Side-chain swaps in a minibinder against restriction endonuclease subunit S

The target was restriction endonuclease subunit S from Streptococcus anginosus.

Target sequence: MTEVKTYKLLEVCDLIQGKRINKTNDGEYPIYGAGSVIGYTDDFNCSANTIRLTGKGTVGRVYFHDAPFWLESGNFSVEPKEMIDKMYLYHWLCENENNISSCKKGNILPNLDLNMLSKIEIQVPDMEYQINAVKLLQRLKDDNDWFIEKVNKQIAALQELKSAYENNIFESMRQNANECE

Starting binder sequence: MTLKELFELKERIKQEFPDAVKKTIREILAGELPLSDVVDAGVAKLNDIAARSQSTYDQMKKAILSGQ

Structure prediction before any mutation:
């Protein structure tokens, strides 16, 4: 059993608020507003492989971006400290998204409440465990996504067959199957 | 259960699952089985299998991310 340490979430990472963009010009980098892409620009303030945490509107949603982007003031970048692997932290945040989303204030346009968020705890195993866990989590995600996709395709095929039967007379389908006689 | 054992179990399940479903679809298309009853049962079974796979995956994620 791996030894783990308990930290406050904000002891293992820094949240850095995005900045208002002064120019938009259909460049190559997406601008992420308070939850969604709001345009494109030639500039970026977050490098590739940055974790984004939404702080306004749809609060506490977690995204990983593998390319540079402009982070607008409605969002935070999450920068890991040395005790936690970035991808381990990303997976942990995704798994705990409901708890993070509950750390909000305001009724009409909710904002992420950093005082509430500061009380969330995270169990951090040693780095070797974290790196191996990231590999396993990615493999499990890929396998589960593939399996669910295959099952959903089979369901869709069966539903399509049922709909075709219901919309076409049975004798027409039977006669077509027997055309080689 | 170890991380290695989890990998091996997931790989075995991935490889073995789809053949029974393919056979059932062929039999329906050939007109050999009652269509509506078989389709409804097949869809229910596939939905249940998908739900159990998702539940197992969610449990494994929680175990891994709790440091166990």
């Amino acid at each position: 059993m791996t030894e783990v340490k308990t930290y406050k979430l904000l002891e293992v990472c820094d949240l850095i608020q995005g900045k208002r963009i002064n120019k938009t010009n259909d460049g190559e980098y997406p601008i992420y507003g308070a939850g969604s892409v709001i345009g494109y620009t030639d500039d970026f303030n977050c490098s590739a492989n940055t974790i984004r945490l939404t702080g306004k509107g749809t609060v506490g949603r977690v995204y990983f971006h593998d390319a540079p982007f402009w982070l607008e003031s409605g969002n935070f970048s999450v920068e890991p400290k040395e005790m936690i692997d970035k991808m381990y932290l990303y997976h942990w945040l995704c798994e705990n998204e409901n708890n993070i989303s509950s750390c909000k204030k305001g009724n009409i346009l909710p904002n992420l409440d950093l005082n509430m968020l500061s009380k969330i705890e995270i169990q951090v195993p040693d780095m070797e465990y974290q790196i191996n866990a990231v590999k396993l989590l990615q493999r499990l995600k890929d396998d589960n996504d593939w399996f669910i996709e295959k099952v959903n395709k089979q369901i869709a095929a069966l539903q399509e067959l049922k709909s075709a039967y219901e919309n076409n007379i049975f004798e027409s389908m039977r006669q077509n199957a027997n055309e080689c006689e | 259960m170890t991380l290695k054992e989890l990998f091996e179990l997931k790989e075995r399940i991935k490889q073995e699952f789809p053949d029974a479903v393919k056979k059932t679809i062929r039999e329906i298309l050939a007109g050999e089985l009652p269509l509506s009853d078989v389709v409804d049962a097949g869809v229910a079974k596939l939905n249940d299998i998908a739900a159990r796979s998702q539940s197992t995956y969610d449990q494994m994620k929680k175990a891994i991310l709790s440091g166990q």

All structures and binding outcomes described here were computed, and none was measured.

Trial 1. M60L replaced a methionine in the binder's second helix that rested against target L140. Built from the starting design, the variant was predicted to be neither a stronger nor a weaker binder. Leucine met the same target residue, which suggested that either nonpolar side chain could cover this spot. The starting sequence remained the working design.

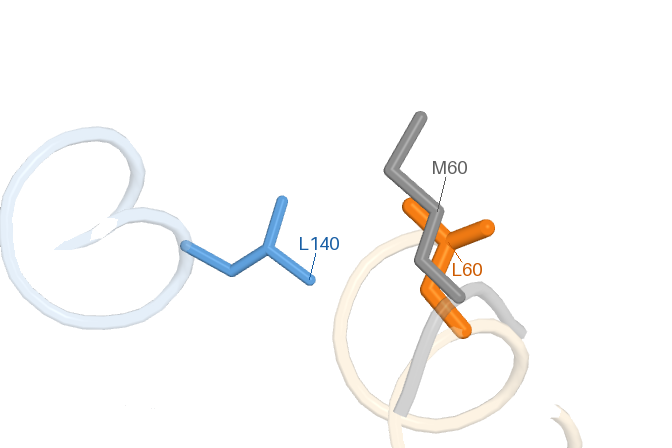
M60L beside target L140, with the old side chain in gray, the new one in orange and the target residue in blue. Throughout, dashed lines are the polar contacts of just the one model drawn; the text follows the consensus of the predictions, so the two can differ.

Trial 2. A50H put a ring in place of a small second-helix alanine that only grazed target I148 and V151. Introduced into the working design, the swap left predicted binding about where it was. Histidine made only glancing contact with target F147, I148 and V151. Elsewhere, binder K61 gained packing against target E95, while binder L46 lost target V151 and binder S53 lost its hydrogen bond to target N144. The added bulk seemed to rearrange contacts without finding a snug fit of its own, and A50 stayed.

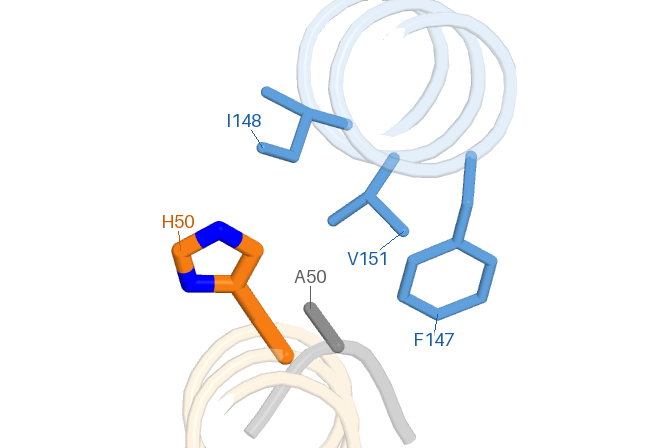
A50H with target F147, I148 and V151.

Trial 3. L46E introduced an acid at a second-helix leucine that lay against target V151, Q154 and I155. When binding was computed, the result was a loss relative to the working design. The variant could not be placed reliably on the target, so its new contacts were unknown. A likely cause was the cost of stripping water from a carboxylate on a largely nonpolar patch. The swap was dropped.

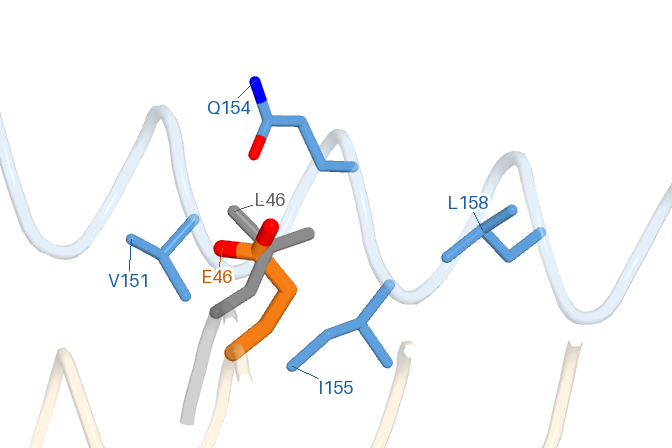
L46E with target V151, Q154, I155 and L158.

Trial 4. F7V shrank a phenylalanine in the binder's first helix that had no consistent contact with the target. The prediction read as probably no real difference in affinity. Valine found no lasting partner either, consistent with a position that contributed little to the interface at this stage. The working design kept F7.

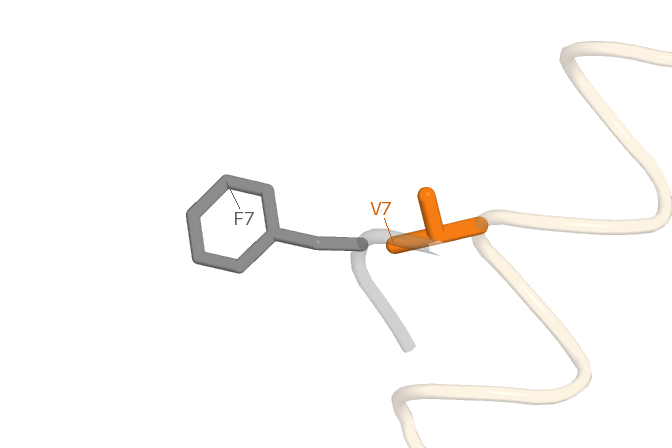
F7V with the old binder laid onto the new pose and no target residue near enough to draw.

Trial 5. G67Q added a side chain in the loop at the binder's C-terminal end, where glycine only brushed target T2, V4, Y88 and Y129. The swap was expected to leave the binder better able to bind the target. Glutamine settled against target V4, P125 and Y129 and hydrogen-bonded to target Y88, which lost its bond to the backbone of binder L65. The longer residue probably filled space that glycine left empty, while its amide gave the tyrosine a replacement partner. G67Q entered the working design.

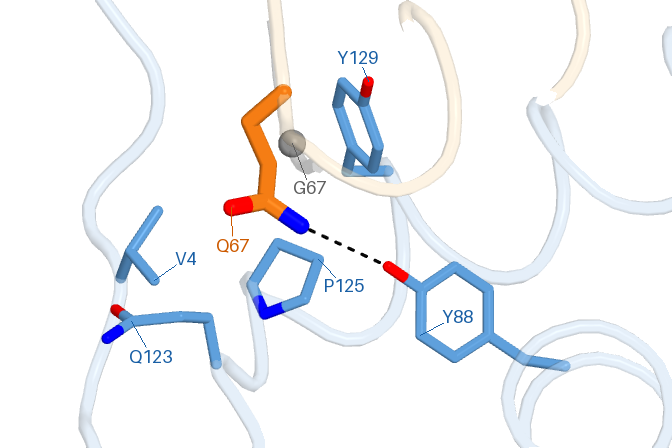
G67Q with target V4, Y88, Q123, P125 and Y129.

Trial 6. Y57F removed the hydroxyl from a second-helix tyrosine that lay across target L140, K141 and N144. Made from the working design, this variant was modelled as the weaker binder. Phenylalanine touched the same residues, so the contacts did not explain the loss. The hydroxyl may have suited the polar surroundings of target K141 and N144, although no hydrogen bond from it was identified. Y57 was retained.

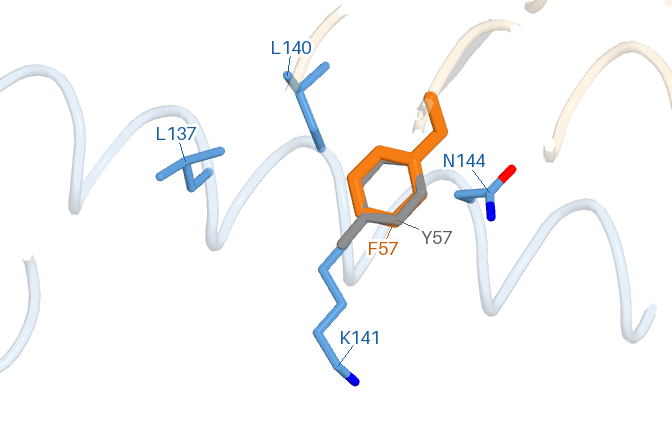
Y57F with target L137, L140, K141 and N144.

Trial 7. K61T shortened a second-helix lysine that leaned on target L137. In the starting model it had also formed a salt bridge with target E95, though the working design no longer showed this. The swap loosened predicted binding. Threonine still reached target L137, leaving no lost contact to blame. Its lower helix propensity, or the removal of a positive charge near target E95, could have been responsible. K61 stayed.

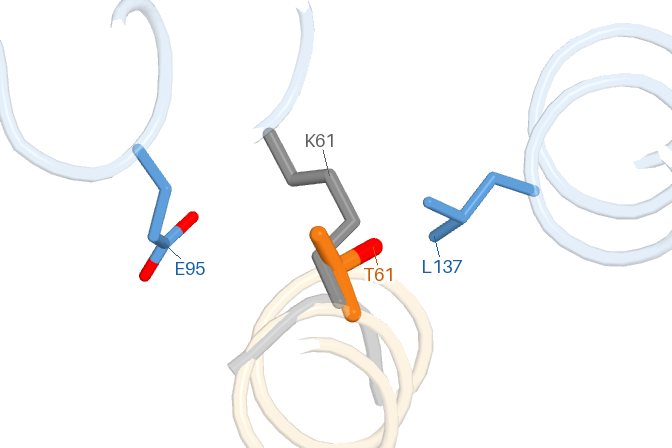
K61T with target E95 and L137.

Trial 8. N47Y placed an aromatic ring at a second-helix asparagine that scarcely reached target I155. Computed binding came out level with the working design. Tyrosine made fuller contact with target I155, and binder I25 picked up target L161. Those additions apparently brought too little to matter, or were offset by the cost of accommodating the ring. The swap was not carried forward.

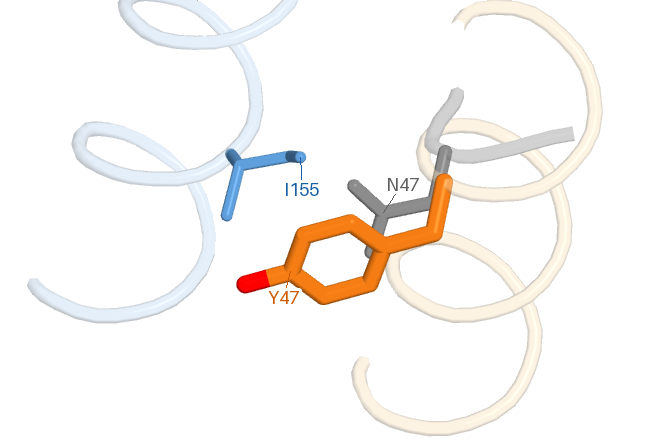
N47Y with target I155.

Trial 9. A50K put a long, flexible side chain at the alanine that sat just within reach of target I148 and V151. The calculation pointed to a probable gain in affinity. Lysine lay along both residues and hydrogen-bonded to target N152, while binder F17 gained contact with target L158. Its methylene groups likely covered the nonpolar patch while its amine reached a polar partner, a combination that the shorter, stiffer histidine had not achieved in trial 2. A50K joined G67Q in the working design.

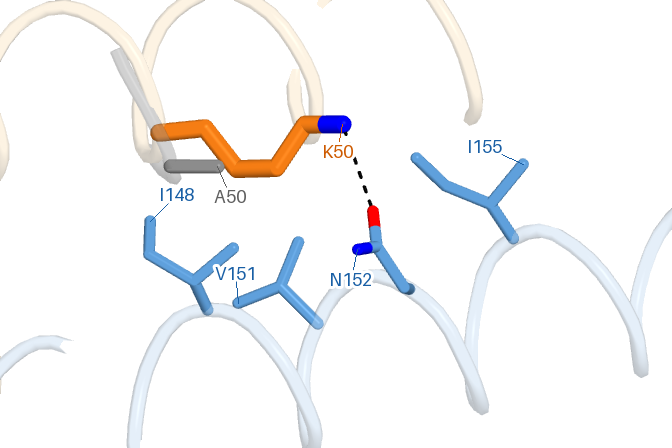
A50K with target I148, V151, N152 and I155.

Trial 10. K10F/G42A changed both binder helices. K10, in the first, rested on target F147, and G42, in the second, skimmed target L158. The pair was predicted to leave the binder better able to hold the target. Binder F10 lay against target N144, while A42 still only skimmed target L158. Binder F17 lost target L158, and binder L35 lost target K162, so the contacts offered no clear account of the gain. Alanine may have steadied the helix, or phenylalanine may have fitted better than lysine, but neither swap was tried alone. Both were carried forward.

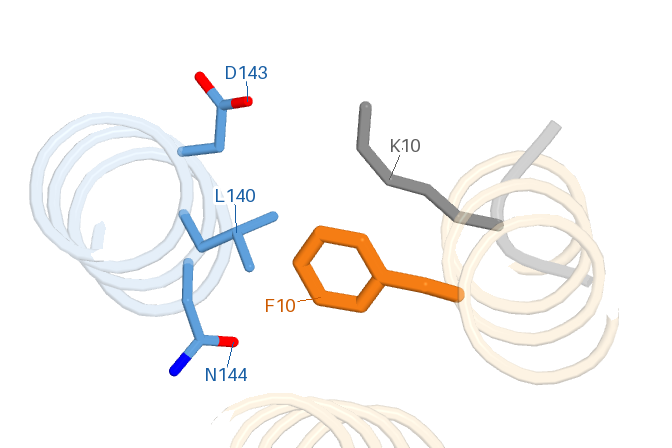
K10F with target L140, D143 and N144, the old binder laid onto the new pose.

Trial 11. I64V trimmed one carbon from a second-helix isoleucine that nestled among target A133, L136 and L137 and made a backbone hydrogen bond to target Y129. Set against the working design, the variant was the weaker binder in the prediction. Valine kept the hydrogen bond and all the same neighbours. No missing partner explained the result, but the smaller side chain plausibly filled this hydrophobic site less completely. I64 was kept.

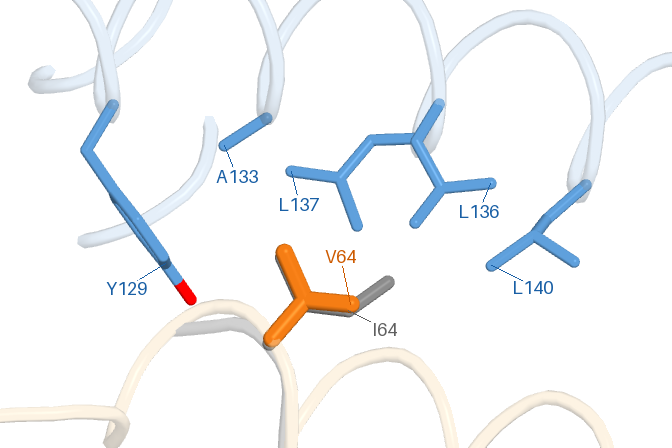
I64V with target Y129, A133, L136, L137 and L140.

Trial 12. L46A cut back the leucine that spanned target V151, Q154 and I155. Placed in the working design, the swap weakened modelled binding. Alanine retained only target I155. Together with trial 3, this suggested that the position needed nonpolar bulk, since neither a charged side chain of similar size nor a small nonpolar one could stand in for leucine. The swap was discarded.

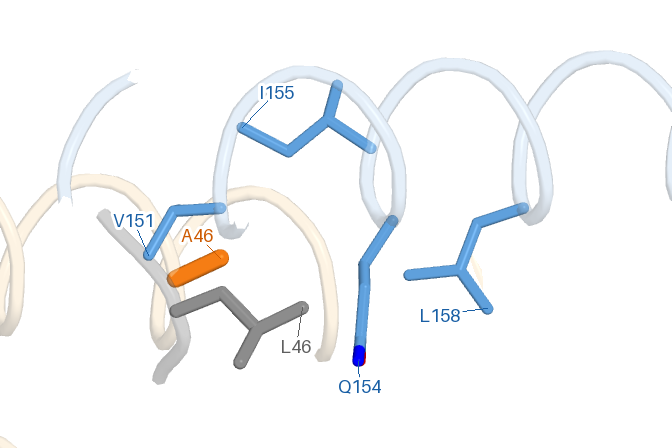
L46A with target V151, Q154, I155 and L158.

Trial 13. V39L/Q67F enlarged a second-helix valine that touched target L158 and K162. It also replaced the loop glutamine that lay on target V4, P125 and Y129 and hydrogen-bonded to target Y88. The computed result was a large loss of binding relative to the working design. Binder L39 met target L161 and K162 but no longer L158. Binder F67 kept the glutamine's packing partners and added target Q123, but lacked the hydrogen bond. The binder also shifted, bringing its M1, L9 and I13 against target A164, L161 and A157, respectively. Crowding at position 39, the missing polar bond at 67, or both could have been at fault. Neither swap was kept.

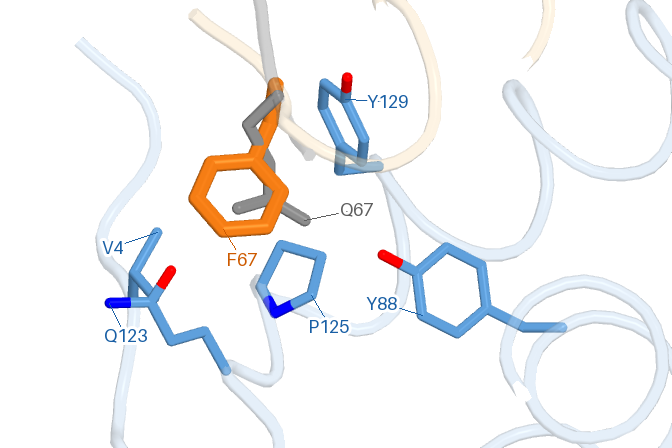
Q67F with target V4, Y88, Q123, P125 and Y129.

Trial 14. R26E reversed the charge of a first-helix arginine that had no persistent partner on the target. The prediction indicated a probable loss in affinity. Glutamate had no such partner either, yet the binder sat differently, with its L6 against target L161 and A164 and its F10 against target L161. Contacts at position 26 could not explain this, and an indirect effect on the binder's fold or charge distribution was only a possibility. R26 remained.

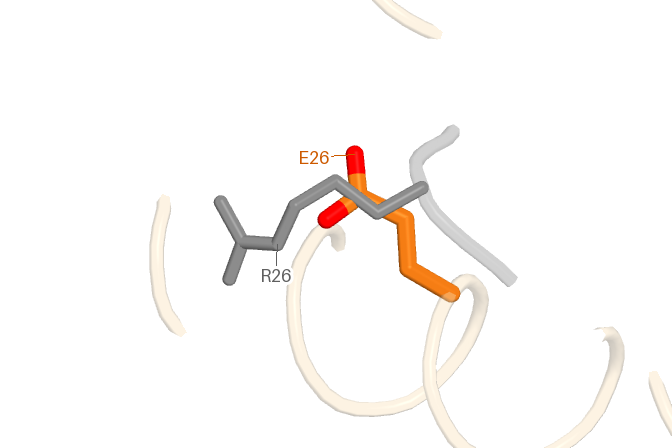
R26E, with no target residue close enough to be shown.

Trial 15. V21N/V39D made two valines polar. Binder V21, in the first helix, had rested on target Q154, and binder V39 on target L158 and K162. The pair was expected to leave the binder less able to bind. N21 only grazed target Q154 and A157, while D39 kept target K162, without a salt bridge, and lost target L158. Binder V43 also lost target I155. Thinner packing along this target helix was the likely cause, though the share of each swap was unknown. Both were dropped.

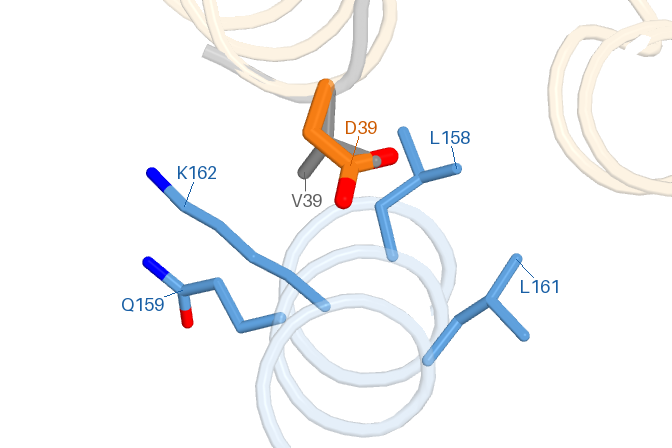
V39D with target L158, Q159, L161 and K162.

Trial 16. T56V exchanged a hydroxyl for a methyl group at a second-helix threonine that made no regular contact with the target. Built from the working design, the variant was predicted to be the stronger binder by a wide margin. Valine made no regular contact either, so the interface did not explain the gain. A nonpolar side chain of similar shape may have improved the binder's own packing and steadied the helix next to its Y57. T56V was carried forward.

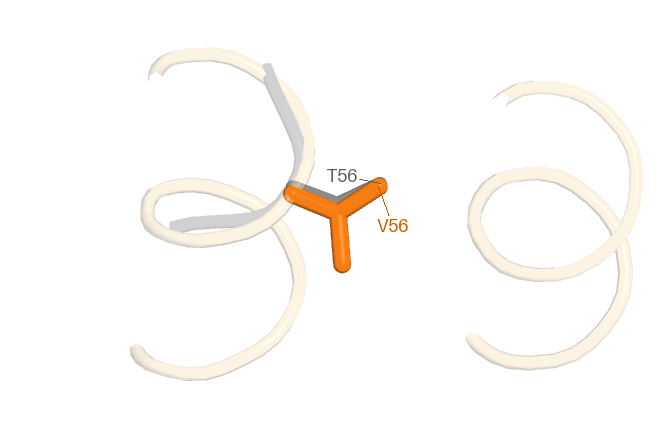
T56V, with no target residue near enough to appear.

The best design overall was the working design after trial 16, K10F/G42A/A50K/T56V/G67Q, which was predicted to bind far better than the start.

Final binder sequence: MTLKELFELFERIKQEFPDAVKKTIREILAGELPLSDVVDAAVAKLNDIKARSQSVYDQMKKAILSQQ

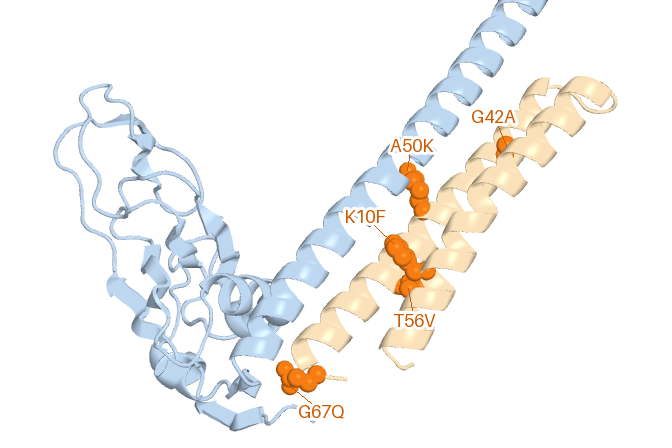
The whole final complex, with the target in pale blue, the binder in pale orange and the side chains that differ from the start as orange spheres.

In the final, confidently modelled interface, the binder's second helix carried most of the contact. Its L35, V39, V43, L46 and I49 followed a largely nonpolar stripe from target Y165 to F147. Further along, binder Y57, M60 and I64 covered the patch from target L140 to A133, and binder L65 lay among target Y88, H91 and W92. Binder D40 formed a salt bridge with target K162, and binder S53 and Q54 hydrogen-bonded to target N144, though these positions were never swapped. The first helix contributed F10, K14, F17 and V21, along with F7, which by then touched target L136 and L140.

For this target, the predictions favored full-sized nonpolar side chains at binder positions 46 and 64, and accepted methionine or leucine at 60. Where nonpolar surface met polar groups, they favored residues that could both pack and hydrogen-bond, namely lysine at 50 and glutamine at 67. They also preferred tyrosine at 57, lysine at 61, F10 and A42 as a pair and, strongly, valine at 56 despite its lack of a regular target partner. They argued against shrinking L46, K61 or I64, removing the Y57 hydroxyl and placing an acid at 26 or 46. On the evidence of paired swaps only, they also favored keeping the valines at 21 and 39 and avoiding phenylalanine at 67.